Researcher: What is the starting design, and how does it sit on its target? Here are the sequences.

The target, a bacterial death-on-curing family toxin from a type II toxin-antitoxin system: MPDSSPDEPRWLSRTIVDAIHDDQINSHGGLPGINNDGLIESALARPRNRWAYGGPETDLATLAAAYGFGIAKNHGYRDANKRTAFMSMYVFLGLNGRRIVAEQKEVVSLMEDIAADRCAEEELASWLRSHTEPR

The starting design, a 68-residue minibinder: QIREELTPEDRRAIEEGLRRFRESFKALMEGSRDDLDDEEEEEELEAAEEILREMLEAAYLGRFPIFV

Predicted complex (target, then binder):
Amino acid sequence: MPDSSPDEPRWLSRTIVDAIHDDQINSHGGLPGINNDGLIESALARPRNRWAYGGPETDLATLAAAYGFGIAKNHGYRDANKRTAFMSMYVFLGLNGRRIVAEQKEVVSLMEDIAADRCAEEELASWLRSHTEPR
Amino acid sequence: QIREELTPEDRRAIEEGLRRFRESFKALMEGSRDDLDDEEEEEELEAAEEILREMLEAAYLGRFPIFV
């Protein structure tokens, strides 16, 4: 039987995302803990929903953007939502064979723009397509 | 500023950060699991650690912020 199904990406577990968050709080400060558990779960469901309903042309950048936008905007953690969002995108893409390549100022501006409603989810996906390379 | 080499201090900080990440992950898994496959959990953790090491190395070389 041929393995002809589109390869399902490796997803982030809730535990990995929580560990990323804990690490960012411990390393760089902020209020630890969860503001709203359901908002975190909703953010993590977002990319799986994109994959399930987006058809065979849904790419990794679209899925990573769903993680980043959902985590940053849903604000399920008390602090460090932007930092957690970016690192979650980085890890998700890495698990799936891609690496984000960008300058420090660009990453800071990107995450600030997302938080300030200056960058839509599709714009984030487009940015990722132009700022990733094979790992 | 972008740099070409990690200092010994950078390397120690990276290893300490990865150690803390591993400890956080394992504590969270123990708090939330009674019947999970330890081998799958360790594989997931190891893959994430290698990716995070790559990111931290780039950050200490000046290519990403250490935090956003």
């Amino acid at each position: 039987m041929p393995d002809s199904s589109p390869d399902e990406p490796r997803w982030l577990s809730r535990t990995i995302v929580d560990a990323i968050h804990d690490d960012q709080i411990n390393s760089h400060g902020g209020l630890p803990g969860i503001n709203n558990d359901g908002l975190i779960e909703s953010a993590l469901a977002r990319p799986r929903n994109r994959w399930a309903y987006g058809g065979p042309e849904t790419d990794l950048a679209t899925l990573a953007a769903a993680y980043g936008f959902g985590i940053a905007k849903n604000h399920g953690y008390r602090d460090a939502n932007k930092r957690t969002a970016f690192m979650s995108m980085y890890v998700f893409l890495g698990l799936n064979g891609r690496r984000i390549v960008a300058e420090q100022k660009e990453v800071v501006s990107l995450m600030e723009d997302i938080a300030a409603d200056r960058c839509a989810e599709e714009e984030l996906a487009s940015w990722l397509r132009s700022h990733t390379e094979p790992r | 500023q972008i740099r070409e080499e990690l200092t010994p201090e950078d390397r120690r900080a990276i290893e300490e950060g990865l150690r803390r990440f591993r400890e956080s992950f394992k504590a969270l898994m123990e708090g939330s699991r009674d019947d999970l496959d330890d081998e799958e959990e360790e594989e997931e953790l190891e893959a994430a650690e290698e990716i995070l090491r790559e990111m931290l190395e780039a950050a200490y070389l000046g290519r990403f912020p250490i935090f956003v």

Modeller: All structures and outcomes here are computed, not measured. The binder's first helix lays F21, F25 and L28 along the target helix spanning T15 to D23. On its second helix, E44 hydrogen-bonds to target S13, while I51, L52 and M55 cover a largely hydrophobic patch around target M87, Y90, V91 and L95. The binder's tail, including F64 and F67, lies across target R83, F86 and the region around Q104.

Researcher: Trial 1 swaps in F21H and F64W. How does it fare?

Modeller: It ranks far lower, so the start remains the running best. Binder H21 still meets target A19 and I20 but loses D23. Binder F64 rests against target F86, Y90, I100 and A102, whereas W64 holds only V101. Histidine may be too polar for its spot and tryptophan too bulky for its own, but their effects cannot be separated.

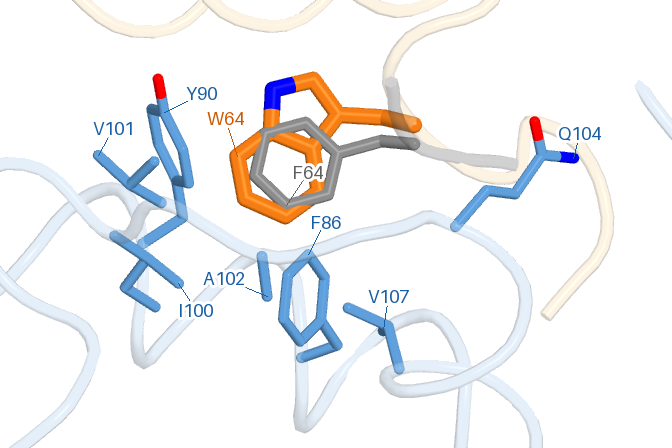
F64W with the old side chain in gray, the new one in orange and target residues, including F86, Y90 and V101, in blue. These views use one predicted model apiece and draw its polar contacts as dashes; a bond that most other predictions lack is treated as absent in the text.

Researcher: What about M55Y with F64M?

Modeller: That pair ranks higher and becomes the running best. Binder Y55 keeps the methionine's contacts with target M87 and Y90. In the tail, M64 retains target F86, Y90 and I100, trading A102 for V101. A ring at 55 may cover the hydrophobic surface more fully, or a flexible chain at 64 may settle in more easily.

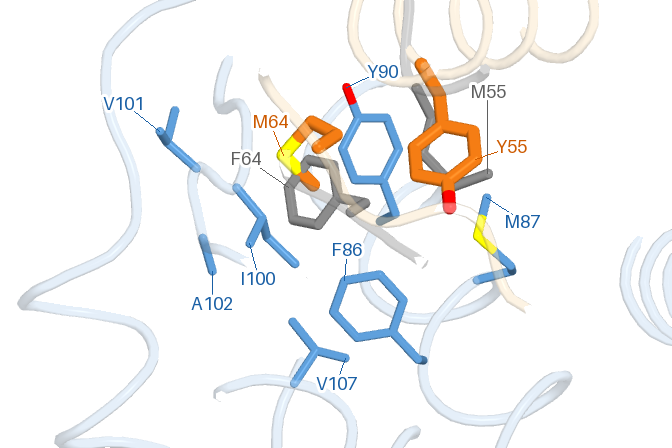
M55Y and F64M beside target F86, M87, Y90, I100 and V101.

Researcher: On that background, what do F21M and E50S do?

Modeller: The design ranks lower, and neither swap is kept. Binder M21 holds target A19 and D23 but lets go of I16 and I20. On the second helix, S50 forms a hydrogen bond to target R135, which E50 only grazes. Losing the ring's contact with those isoleucines plausibly costs more than that bond returns.

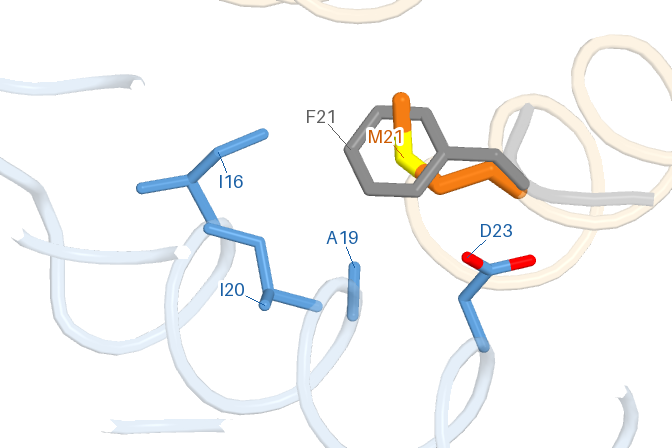
F21M against target I16, A19, I20 and D23.

Researcher: Trial 4 combines L28E and L52G.

Modeller: It ranks about level with the running best, which stays. Binder E28 still lies against target D18 and A19, though it brings its negative charge close to that of D18. Binder G52 gives up the leucine's contact with target V91. New contacts elsewhere, including binder Y55 with target F86, may offset these apparent costs.

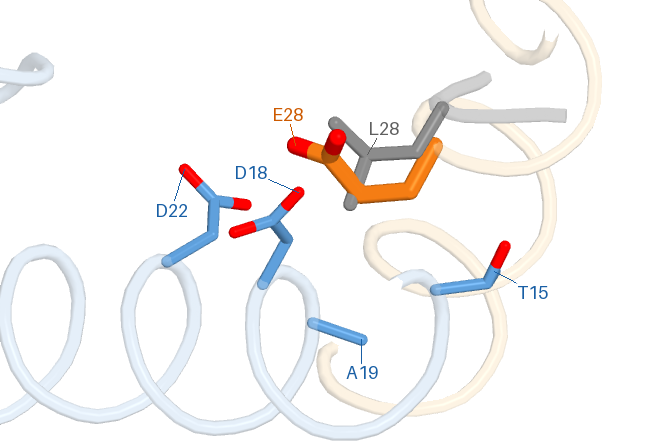
L28E near target T15, D18, A19 and D22.

Researcher: And I51Q with I66S?

Modeller: Those rank far lower and are dropped. Binder I51 sits among target Y90, V91, G94, L95 and R135. Glutamine adds a hydrogen bond to R135 but loses Y90, and its amide probably suits this greasy patch poorly. In the tail, S66 lacks the backbone hydrogen bond that I66 makes to target Q104, so either swap could contribute.

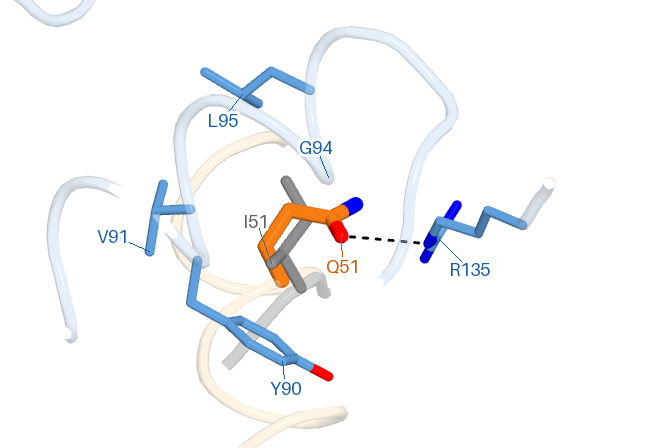
I51Q among target Y90, V91, G94, L95 and R135.

Researcher: What happens with E44H alone?

Modeller: The ranking is essentially unchanged, and E44 stays. The binder's glutamate hydrogen-bonds to both the backbone and side chain of target S13 and leans on I16. Histidine keeps the backbone bond and the I16 contact, suggesting that neither the negative charge nor the bond to the serine side chain is essential.

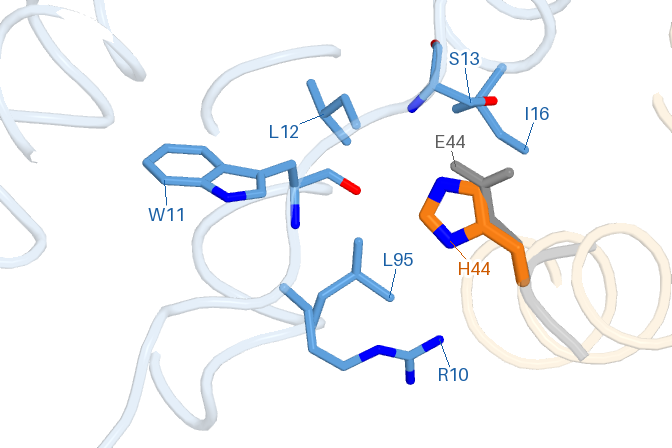
E44H beside target W11, L12, S13 and I16.

Researcher: Trial 7 changes the tail with M64Y.

Modeller: It comes out about even, so methionine remains. Binder Y64 keeps target Y90, loses F86, reaches V107 and hydrogen-bonds to the backbone of I100 and V101. This looks like a fair exchange of hydrophobic contact for polar bonds, and it indicates that the position can take quite different side chains.

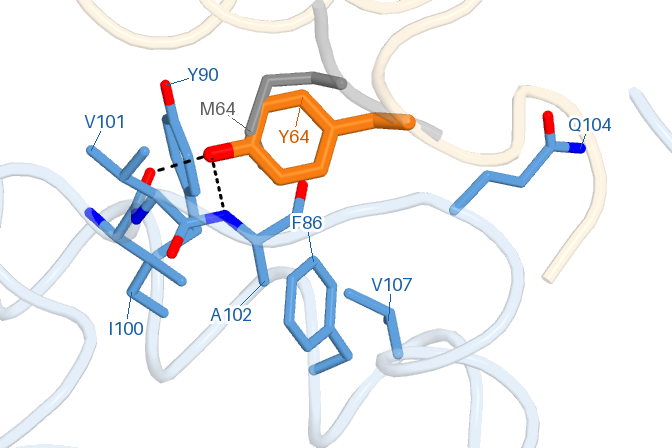
M64Y with target F86, Y90, I100, V101 and V107.

Researcher: Further along the tail, how do F67V and V68T do?

Modeller: They rank about the same and are not carried forward. Binder V67 keeps target R83 and F86 but falls short of H28 and V108. Binder T68 now rests on target H28, while binder M64 loses target F86. The large ring at 67 seems dispensable, at least with this neighbour.

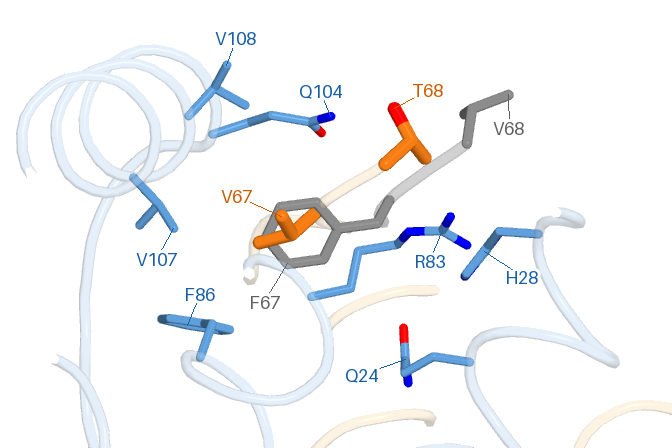
F67V and V68T near target H28, R83, F86 and V108.

Researcher: What about S24N and L28K, on the first helix?

Modeller: The design neither rises nor falls appreciably, and the running best holds. Binder N24, like the serine, only skims target D22 and N26. Binder K28 preserves the contacts with target D18 and A19 and adds a salt bridge to D22. Water competes for such charges at a surface, which may be why the bridge brings no clear gain.

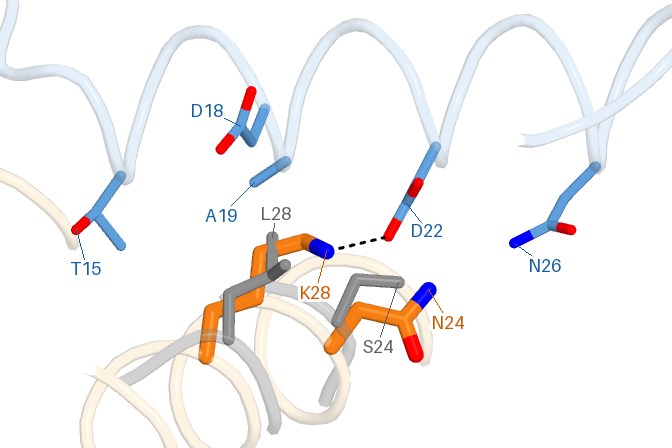
S24N and L28K facing target D18, A19, D22 and N26.

Researcher: Trial 10 pairs R11E with V68P.

Modeller: It roughly ties, and neither swap is adopted. Binder position 11 has no lasting contact with the target with either charge. At the binder's tip, V68 brushes target H28 and P68 brushes R83 instead. Both positions appear peripheral in this design.

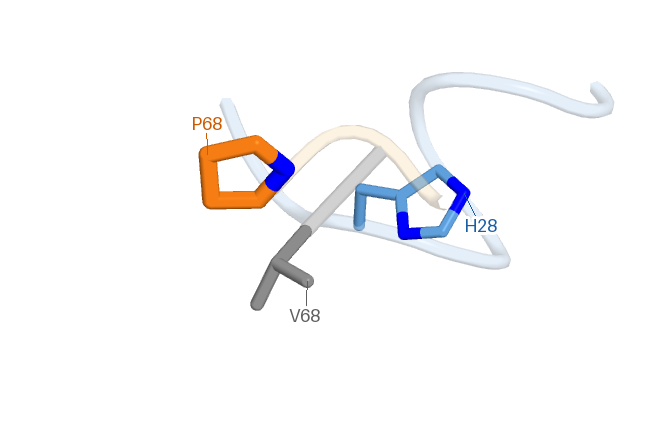
V68P near target H28.

Researcher: How does I51F with I66T compare?

Modeller: It ranks far lower, leaving the running best in place. Binder F51 meets target V91, G94, L95 and R135 but loses Y90, and T66 loses the backbone bond to target Q104. Binder L52 and M64 also come away from target V91 and Y90, respectively. Phenylalanine is hydrophobic, so if position 51 is responsible, shape probably matters as well as greasiness.

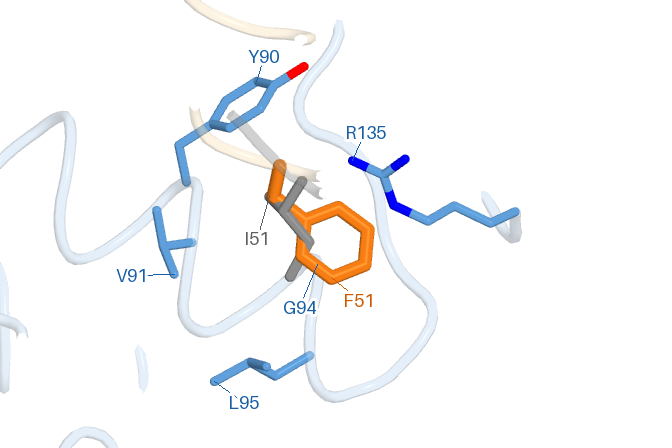
I51F among target Y90, V91, G94, L95 and R135.

Researcher: And L28F together with E44K?

Modeller: Their rank is much the same, so they are set aside. Binder F28 extends to target D22 while keeping D18 and A19. Binder K44 still touches target I16 but hydrogen-bonds to the backbone of W11 in place of S13. Even a charge reversal seems tolerable here, perhaps because the target loop offers alternative partners.

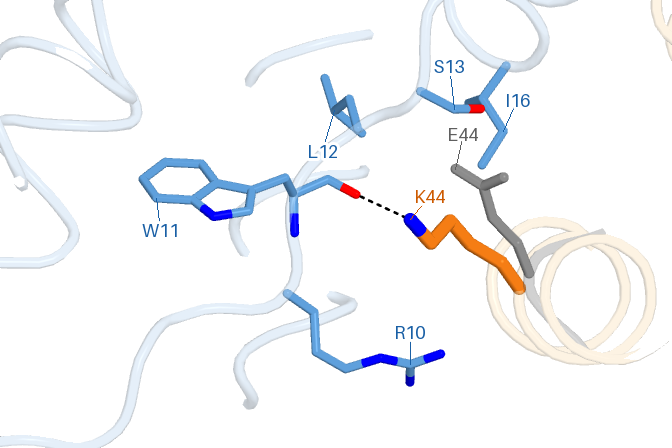
E44K beside target R10, W11, S13 and I16.

Researcher: Trial 13 makes I66L and F67K.

Modeller: This design ranks higher and takes over as the running best. The backbone hydrogen bond at binder 66 moves from target Q104 to H28. Binder K67 stays against target H28 and R83 but releases F86 and V108. Meanwhile binder G62 bonds through its backbone to target Q104, binder P65 reaches target V108, and binder Y55 reaches target F86, although binder M64 loses target Y90. The tail may be better seated overall, but neither swap can take the credit alone.

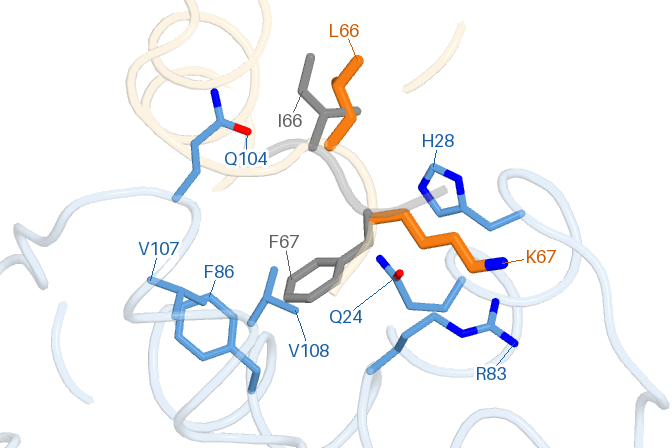
I66L and F67K with target H28, R83, F86, Q104 and V108.

Researcher: From there, what does E41L on the binder's second helix do?

Modeller: It ranks higher and is carried forward. Its own contacts do not explain why: the glutamate grazes target T15, and the leucine only grazes S13 and T15. In the loop between the binder's helices, R33 gains a salt bridge to target D37, though it also nears the like-charged R14, and binder D34 settles against target S13. Binder E54 loses a salt bridge to target R99. The benefit may be indirect, through the loop's position.

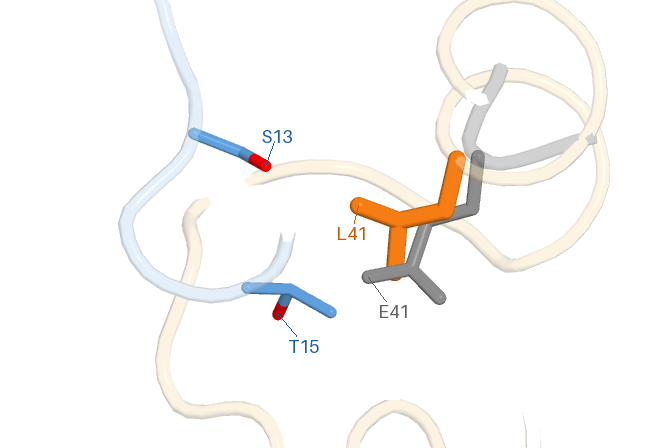
Binder swap E41L near target S13 and T15.

Researcher: What comes of F25I and R63Q?

Modeller: The pair ranks lower and is not kept. Binder I25 touches the same target residues as the phenylalanine, T15, I16 and A19, and binder 63 remains at the fringe of target A102 and Q104. However, binder F21 loses target I16 and D23, and binder S32 loses its hydrogen bond to target T15. The smaller, branched side chain may change how the first helix sits.

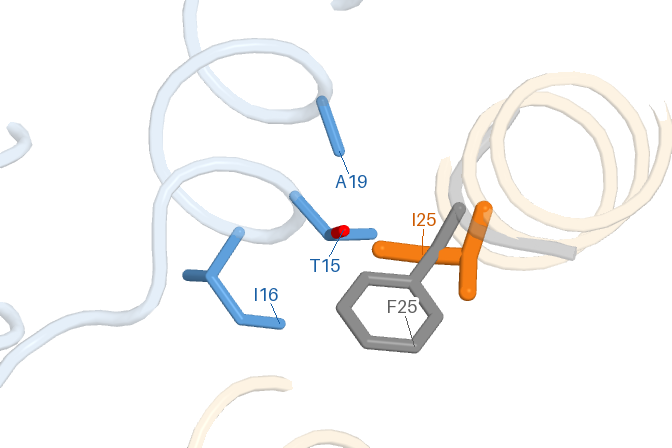
F25I against target T15, I16 and A19.

Researcher: And I51V with E54I?

Modeller: That ranks far lower, so both are rejected. Binder V51 keeps target V91 and L95 and picks up I16, but loses Y90, G94 and R135. Binder I54 gives up the salt bridge to target R135 and occupies the patch that I51 held. The whole binder shifts, pulling its F21 off target I16, A19 and I20. A smaller residue at 51 and a new hydrophobic one at 54 may together draw the helix out of register.

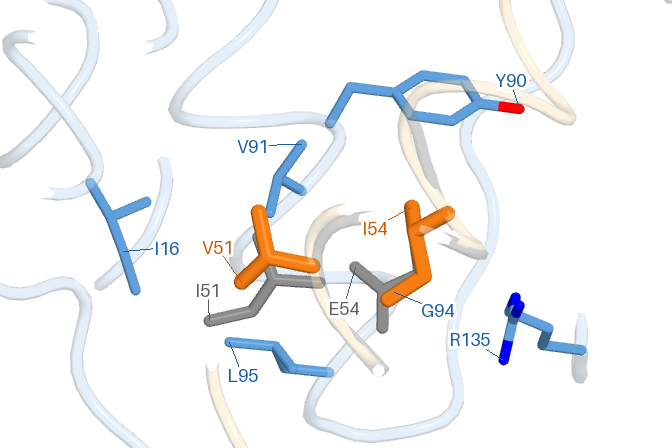
I51V and E54I, with the old binder laid onto the new pose, near target I16, Y90, V91, L95 and R135.

Researcher: Which design is best overall?

Modeller: The one from trial 14, carrying E41L, M55Y, F64M, I66L and F67K. It ranks far higher than the start, and its interface is predicted with confidence.

Its sequence: QIREELTPEDRRAIEEGLRRFRESFKALMEGSRDDLDDEELEEELEAAEEILREYLEAAYLGRMPLKV

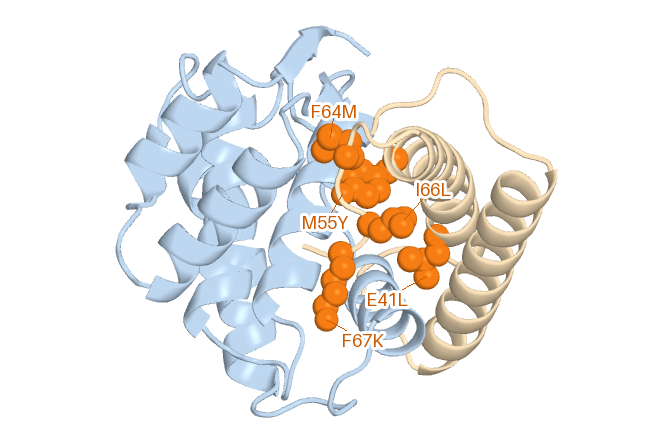
The final complex, with the target in pale blue, the binder in pale orange and side chains that differ from the start as orange spheres.

Researcher: So what does this target want from a binder?

Modeller: The predictions favor well-fitted hydrophobic side chains on both binder helices. Binder F21 and F25 cover the surface around target I16 and A19, binder I51 fits among target Y90, V91 and L95, and binder Y55 lies over target F86, M87 and Y90. Every trial altering 21, 25 or 51 ranks lower, and far lower for 51, though each includes another swap.

In the binder's tail, they favor methionine or tyrosine at 64, and leucine at 66 together with lysine at 67. Leucine is preferred to glutamate at binder 41, apparently indirectly. Binder 28 accepts varied chemistry, and 44 accepts different hydrogen-bonding side chains.

The changes to avoid, as far as paired swaps can tell, are removing the phenyl rings at binder 21 and 25, making 51 polar, bulkier or smaller, replacing the salt-bridging E54 with a hydrophobic residue, and putting tryptophan at 64. An extra hydrogen bond or salt bridge is no guarantee of stronger predicted binding.